Designing a minibinder for an ascorbate-specific EIIA protein

Our target is the ascorbate-specific PTS system EIIA component from Anaerofustis.

Here is its sequence: MYNIIFTKQGGNTMLIDFIPENFIKVTKSVKDFKEAVREAGEILLSNGIIEEVYIEKMIEVAETQKYIVIAPHIAMPHARPEDGVIKNGMSMLYLKEGVDFGHSEHDPVKVVFALAGKDHDSHLGLLSNLCEVLDDDDFVKRLLNIQNKEQIIKLLSK

And here is the 94-residue minibinder we start from: MRVLIELGEGYRLLAIINAEEDEVRFMLFNEKDELIYPKVAERQGDSRSIREAVRHPDYELRADLDLRRQILEVRFIPASGREVRRRVDLRDLQ

The predicted pose of the binder on its target:
């Protein structure tokens, strides 16, 4: 027997609706994948989305779970709602030089989406919204060839 | 269209169906809400179905979306050995 069946075709869903401009950061390089996760998480922390412990939990998850790197060059670190999420939020860190996460042939990672869902439904909602956008191959190709934040904002607003 | 299917013991399968591209993203979650199997499945050639199958030490999963009938069938066998079958008629979901 089924228990949860949900259907909704994404209408005018754009990433900019989920990632405010001030939650987007472009940087040249980071020391390692832990620093990448920490920088993406610091965006959420500084804006009251998560508690500091959530960053450490995201790093632990990224060390052990293969599918944190969900697509070529794209990682989506996250932890559980009970690990210190205050509000729903998503940040984006763009790494011009990339960094290895070490869990797949999708390295190096150039884009890091840190996800914080305050409960299980919000958690799955954020993940599914991001994945729907990432299933657009043309969008992903454009995203991975960006040179600056203005281009990111323009792409996310389409 | 998104379909979230409960498979028992906390396992859930999210299917994100892209009808324009004849693709489905399957995302299997365990009881801790960990993503344990993501896969974008595409229609192969002139097939009537989009199919995905995985055999893992902890589970087996088979999914078949019949494109003409718009029926998604899922078979899930956890390590416990108790098979779960789900059938979803996408036309009923709008």

Every structure and outcome here is a computational prediction, with no experimental measurement behind it.

We begin with two mutations in the binder, Ile5 to Tyr and Phe29 to Val. Ile5, on the first strand, has no lasting contact with the target, while Phe29, on the third, rests against the target's helical residues Leu124 and Leu127. This design scores below its parent, meaning the best design so far, and we keep the starting sequence. The calculation cannot place the variant reliably on the target. Valine may be too short to reach the two leucines, but the tyrosine could also be responsible.

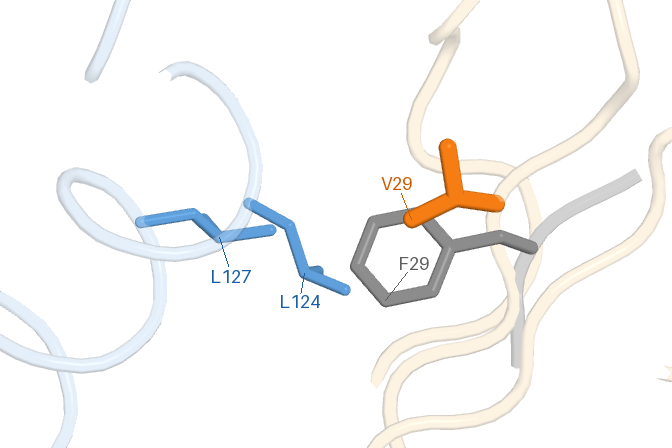
Phe29 to Val beside target Leu124 and Leu127, with the old side chain gray, the new one orange and target residues blue. The close-ups each come from a single predicted structure, whose polar contacts are dashed; some don't hold up in repeat predictions, and the text doesn't count them.

Now take Arg25 to Met, on the binder's third strand. The arginine lies against the target's Cys131 and forms a salt bridge with its Asp135. The result is a poorer predicted binder, with no dependable model of the complex. Methionine is long and flexible like arginine but has no charge, so losing the salt bridge is a plausible cause.

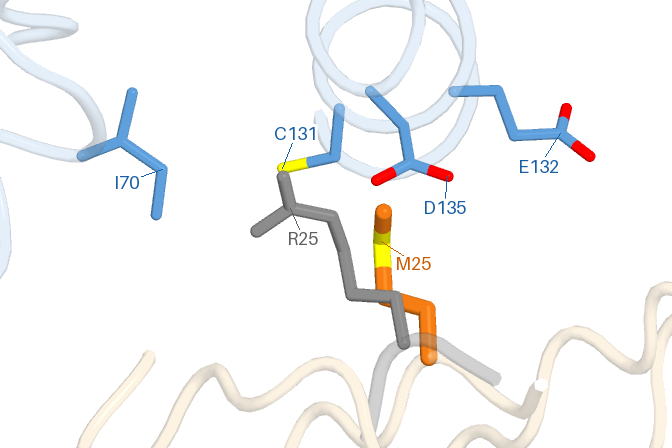
Arg25 to Met, with target Ile70, Cys131, Glu132 and Asp135.

Suppose we instead change Arg25 to Lys, keeping a positive charge where the arginine meets target Cys131 and Asp135. This also ranks lower than the parent, and its placement is uncertain. Charge alone, then, seems insufficient. The site may need the reach of arginine, or its flat guanidinium group, which can donate several hydrogen bonds at once.

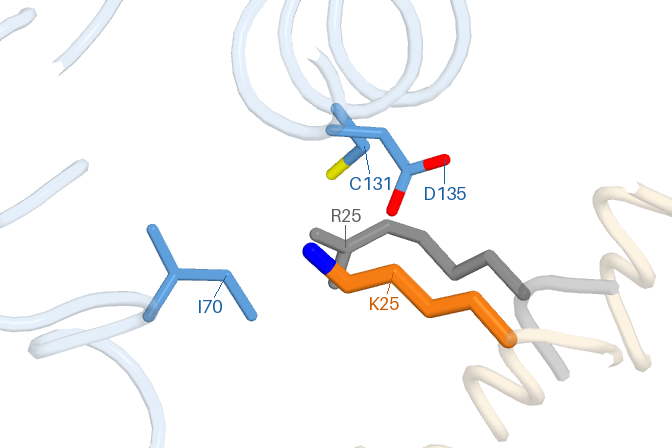
Arg25 to Lys, with target Ile70, Cys131 and Asp135.

The next design combines Leu4 to Ile, on the first strand, with Arg12 to Asn, on the second. Leu4 sits against the target's Leu124, and Arg12 just grazes that leucine and target His120. The calculation disfavors the pair and offers no trustworthy arrangement to inspect. Both mutations could disturb the fit around Leu124, though we cannot separate their effects.

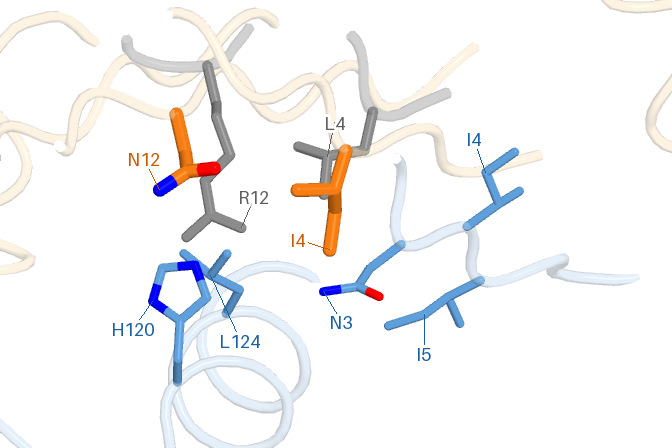
Leu4 to Ile and Arg12 to Asn, with target Asn3, Ile4, Ile5, His120 and Leu124.

Over on the binder's eighth strand, we have Arg86 to Gln. This arginine touches the target's Met1 and Tyr2 and makes a hydrogen bond to the Met1 backbone. The design ranks about level with the parent, so the starting sequence stays. Glutamine keeps only the Tyr2 contact, which suggests that holding the very tip of the target chain counts for little.

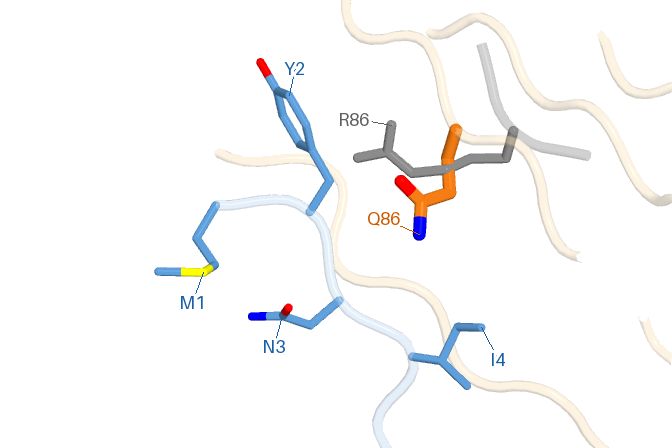
Arg86 to Gln, with target Met1, Tyr2, Asn3 and Ile4.

Now consider Asp33 to Ile, in a binder loop where the aspartate touches the target's His120 and forms a hydrogen bond with it. This design scores above the parent and takes its place. Isoleucine gives up that hydrogen bond but contacts target Pro81 and Leu124 as well as His120. These neighbors offer a good deal of nonpolar surface, which probably suits a hydrocarbon better than a carboxylate that is costly to strip of water. Contacts shift elsewhere too, with binder Arg2 gaining a backbone hydrogen bond to target Lys8, so the effect may not be purely local.

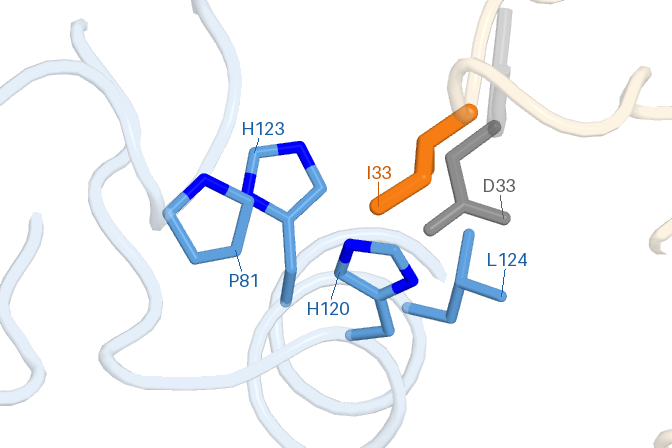
Asp33 to Ile, with target Pro81, His120, His123 and Leu124.

With Ile33 carried forward, we turn to Gln94 to Val at the binder's C terminus, where the glutamine only brushes target Gln9. The ranking hardly moves, and the mutation is not kept. Valine makes no persistent contact, so this position seems to contribute little with either residue.

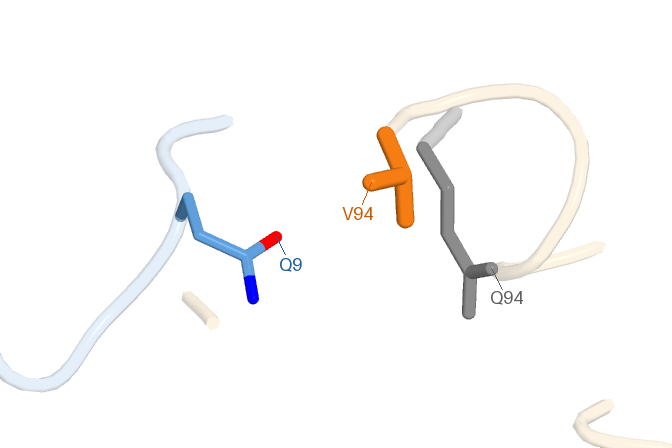
Gln94 to Val, with target Gln9.

Next comes Arg12 to Tyr. In the current parent, this second-strand arginine lies against the target's Ile5 and Leu124 and pairs with its Asp121. The tyrosine version is a poorer predicted binder. Its ring preserves both nonpolar contacts, and binder Ile33 picks up a backbone hydrogen bond to target His78, but the salt bridge is gone. A likely reading is that a positive, flexible side chain suits this spot better than a rigid, neutral ring.

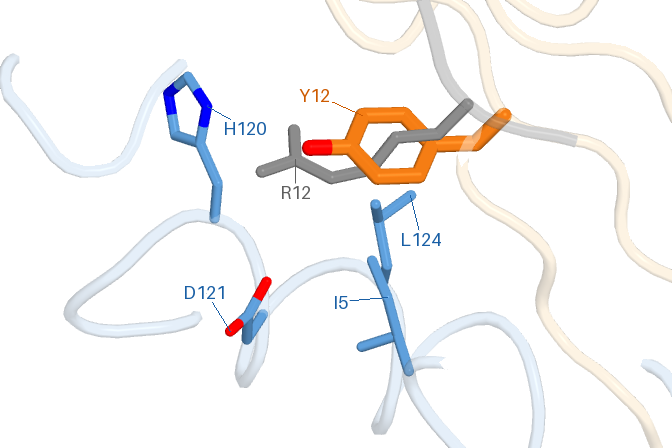
Arg12 to Tyr, with target Ile5, His120, Asp121 and Leu124.

Here are two loop mutations together, Ile33 to Val and Leu93 to Tyr. Ile33 touches target Pro81, His120 and Leu124, and Leu93 touches target Thr7. The design scores about the same as the parent, which we retain. Valine exchanges Pro81 for the target's His123, and tyrosine adds a contact with its Ile4. Unless the two effects cancel, position 33 appears to accept either branched hydrophobic residue.

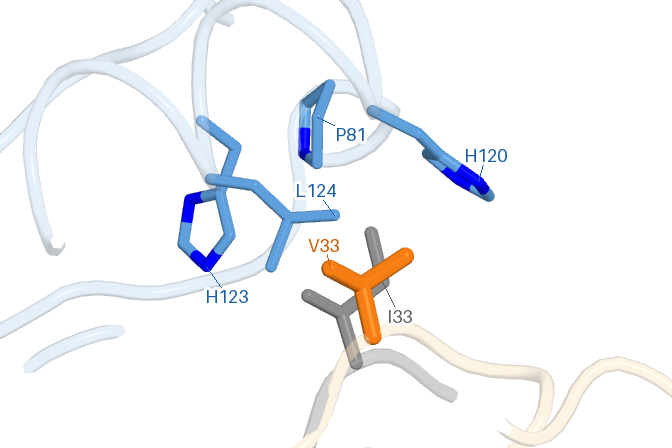
Ile33 to Val, with target Pro81, His120, His123 and Leu124.

What about Ile16 to Arg? This isoleucine, on the binder's second strand, meets the target's Cys131. The mutation is disfavored by the calculation, which no longer settles on a clear binding arrangement. The target has acidic residues nearby, but a long charged side chain may fit badly where a compact nonpolar one lies against the helix.

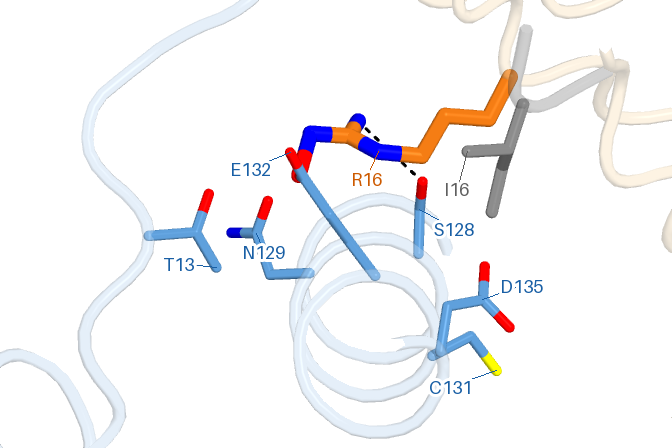
Ile16 to Arg, with target Thr13, Ser128, Asn129, Cys131, Glu132 and Asp135.

Back on the third strand, we pair Arg25 to Thr with Phe29 to Tyr. The arginine supplies the salt bridge to target Asp135, and the phenylalanine covers target Leu124 and Leu127. This design ranks far lower than the parent, and its contacts cannot be assigned with any confidence. Threonine cannot make the salt bridge, and tyrosine may push a hydroxyl into a nonpolar patch. Either or both could explain the large drop.

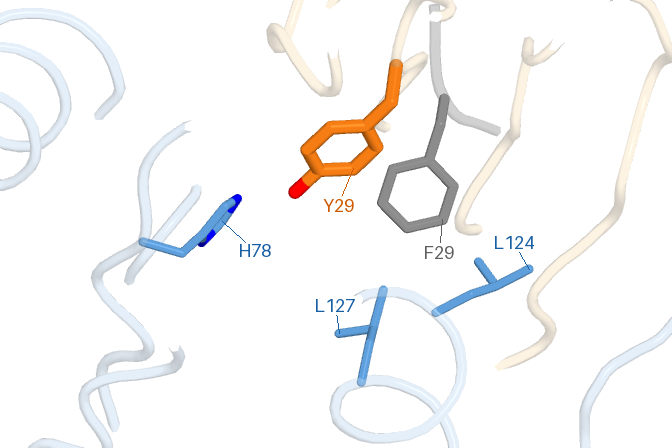
Phe29 to Tyr, with target His78, Leu124 and Leu127.

Arg86 to Gln now comes up again, this time in the Ile33 parent, where the arginine touches target Asn3 and hydrogen bonds to it. The calculation has no real preference, so the parent stands. Glutamine stays against Asn3 without the hydrogen bond, another sign that this polar interaction is dispensable.

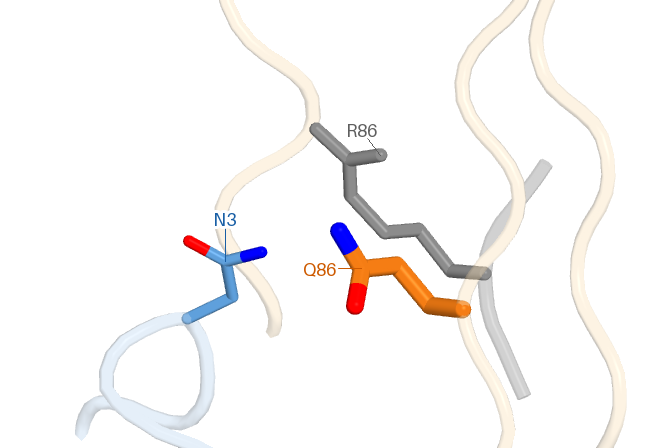
Arg86 to Gln, with target Asn3.

Then we have Arg2 to Lys together with Leu93 to Tyr. Arg2, on the first strand, pairs its backbone with target Lys8, despite their like charges, hydrogen bonds to target Ser128 and Asn129, and forms a salt bridge with target Glu132. Leu93 rests on target Thr7. The outcome is roughly a tie, and neither mutation is adopted. Lysine loses the Lys8 contacts but touches target Phe6 and still bonds to Ser128, Asn129 and Glu132, which may be why it can stand in for arginine. The tyrosine only skims Thr7.

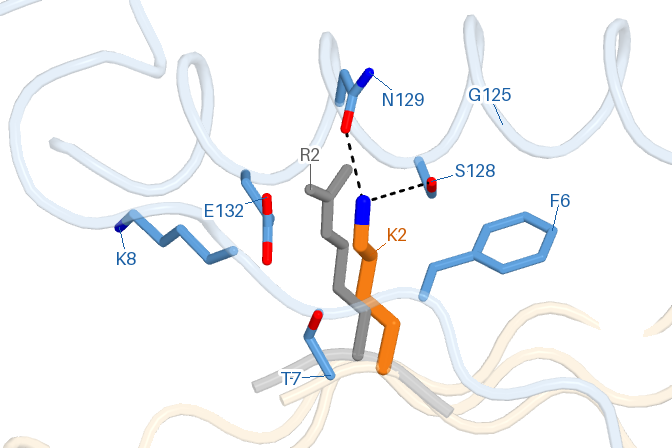
Arg2 to Lys, with target Phe6, Thr7, Lys8, Gly125, Ser128, Asn129 and Glu132.

Consider Glu6 to Gln along with Phe29 to Trp. Glu6, on the first strand, makes a backbone hydrogen bond with target Asn3, and Phe29 sits on target Leu124 and Leu127. Together they score below the parent. The backbone bond survives, and tryptophan reaches the target's His78 and His123 as well as both leucines. However, binder Ile33 loses target Pro81, and binder Glu34 loses target Gln65. The larger ring may displace that loop, although removing the charge at position 6 could matter too.

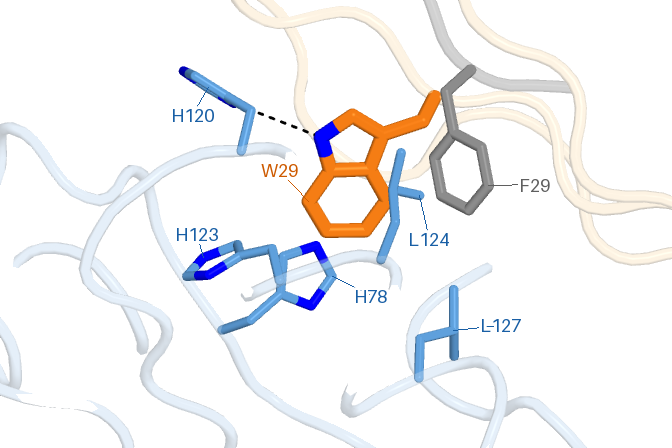
Phe29 to Trp, with target His78, His120, His123, Leu124 and Leu127.

Within that binder loop, we next change Glu34 to Ser. In the parent, the glutamate leans on the target's Gln65. We get a poorer predicted binder whose position on the target is unresolved. Serine may be too short or may alter the loop's shape, but that modest contact does not really explain the result.

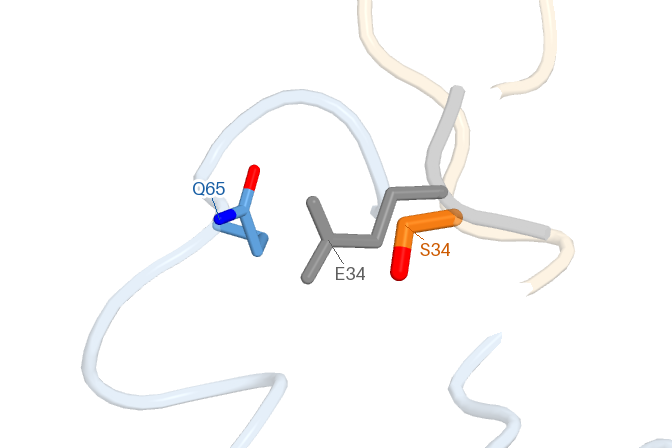
Glu34 to Ser, with target Gln65.

On the binder's fourth strand is Pro38 to Asn, at a proline that lies against Tyr67 in a target loop. This design ranks higher and becomes the parent. Asparagine keeps the contact and adds a hydrogen bond to the Tyr67 backbone. Meanwhile, binder Arg25 gains a hydrogen bond to the backbone of target Ile70, and binder Ile16 meets target Ser128 and Glu132. Better anchoring of the target loop probably outweighs the losses, which include binder Leu4's contact with target Leu124 and binder Arg12's salt bridge to target Asp121.

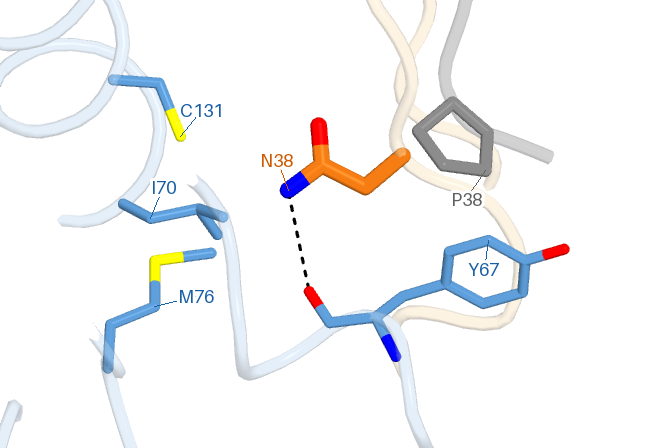
Pro38 to Asn, with target Tyr67, Ile70, Met76 and Cys131.

To the parent carrying Ile33 and Asn38, we add Leu4 to Ile and Leu93 to Phe. Leu4 now touches target Ile5 and Phe6 and shares backbone hydrogen bonds with them, while Leu93 still meets target Thr7. The calculation disfavors this design. Both positions keep their partners, with isoleucine adding target Leu124 and phenylalanine adding target Ile4. But binder Met27 loses target Leu127, and binder Ile33 loses target Arg80 and Leu124. The local gains may come at the expense of the wider fit, and we cannot assign that to either mutation alone.

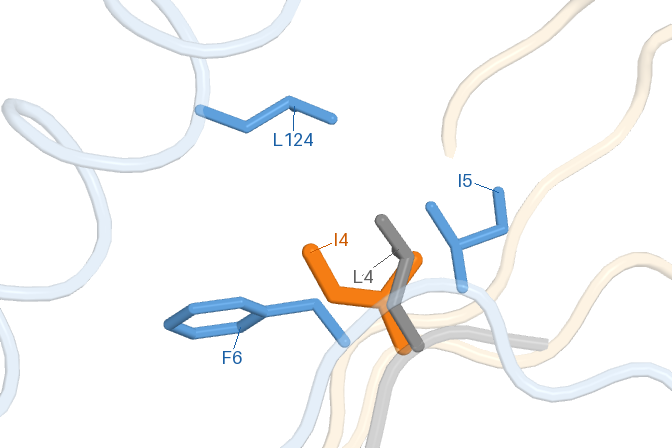
Leu4 to Ile, with target Ile5, Phe6 and Leu124.

From the same parent, take Glu23 to Arg with Arg86 to Ile. Glu23, on the third strand, has no consistent partner on the target, and Arg86 makes only glancing contact with target Asn3. This is a better predicted binder, and both mutations are kept. Arg23 forms a salt bridge with target Asp137 and a hydrogen bond to the backbone of target Asp135, while Ile86 settles against Asn3. Reversing a negative charge beside an acidic stretch is an attractive explanation, but neither mutation is tested alone.

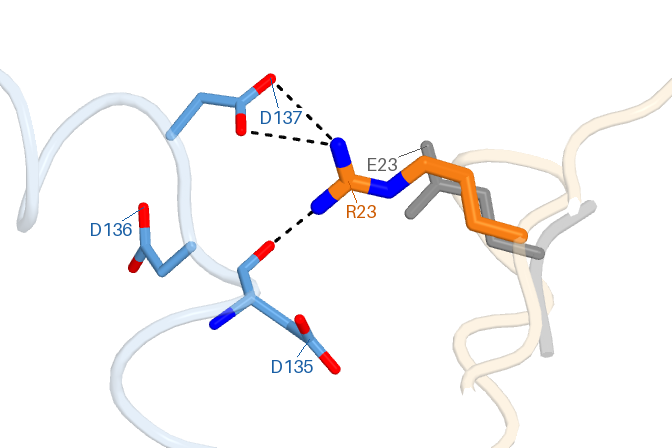
Glu23 to Arg, with target Asp135, Asp136 and Asp137.

That design is the best overall. It carries Glu23 to Arg, Asp33 to Ile, Pro38 to Asn and Arg86 to Ile, ranks far higher than the start, and has a confidently predicted interface.

Its sequence is: MRVLIELGEGYRLLAIINAEEDRVRFMLFNEKIELIYNKVAERQGDSRSIREAVRHPDYELRADLDLRRQILEVRFIPASGREVRIRVDLRDLQ

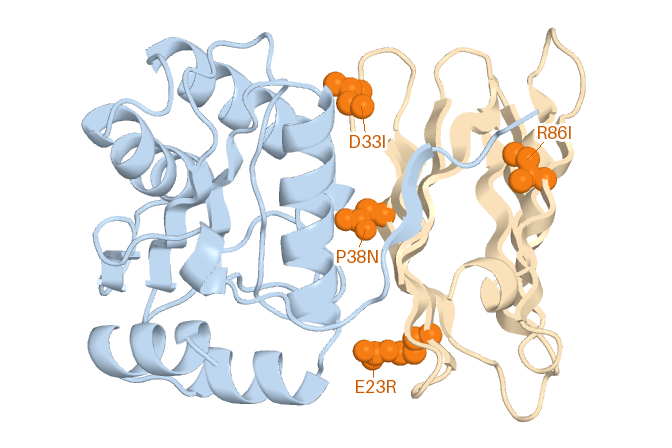
The whole final complex, with the target pale blue, the binder pale orange and side chains that differ from the start as orange spheres.

So what does this target want from a binder? The predictions favor a first strand that pairs, through the backbone at positions 2, 4 and 6, with the target's N-terminal segment. Position 2 appears to take either arginine or lysine toward target Glu132. Against the target helix, they favor nonpolar side chains of the appropriate size: Ile16, Met27, Phe29 over target Leu124 and Leu127, and isoleucine or perhaps valine at 33. Toward the target's Asp135 and Asp137, the preferred design has arginines at 25 and 23, and toward its Tyr67 backbone, an asparagine at 38.

The calculations argue against replacing the binder's Arg25, even with lysine, and against arginine at 16, tyrosine at 12 or serine at 34. Designs that alter Phe29 or Leu4 also rank lower, though always with a second mutation present, while positions 86 and 94 look tolerant. Extra contacts at a single position do not guarantee a higher rank, and the predictions favor side chains that match the local chemistry while preserving the fit of their neighbors.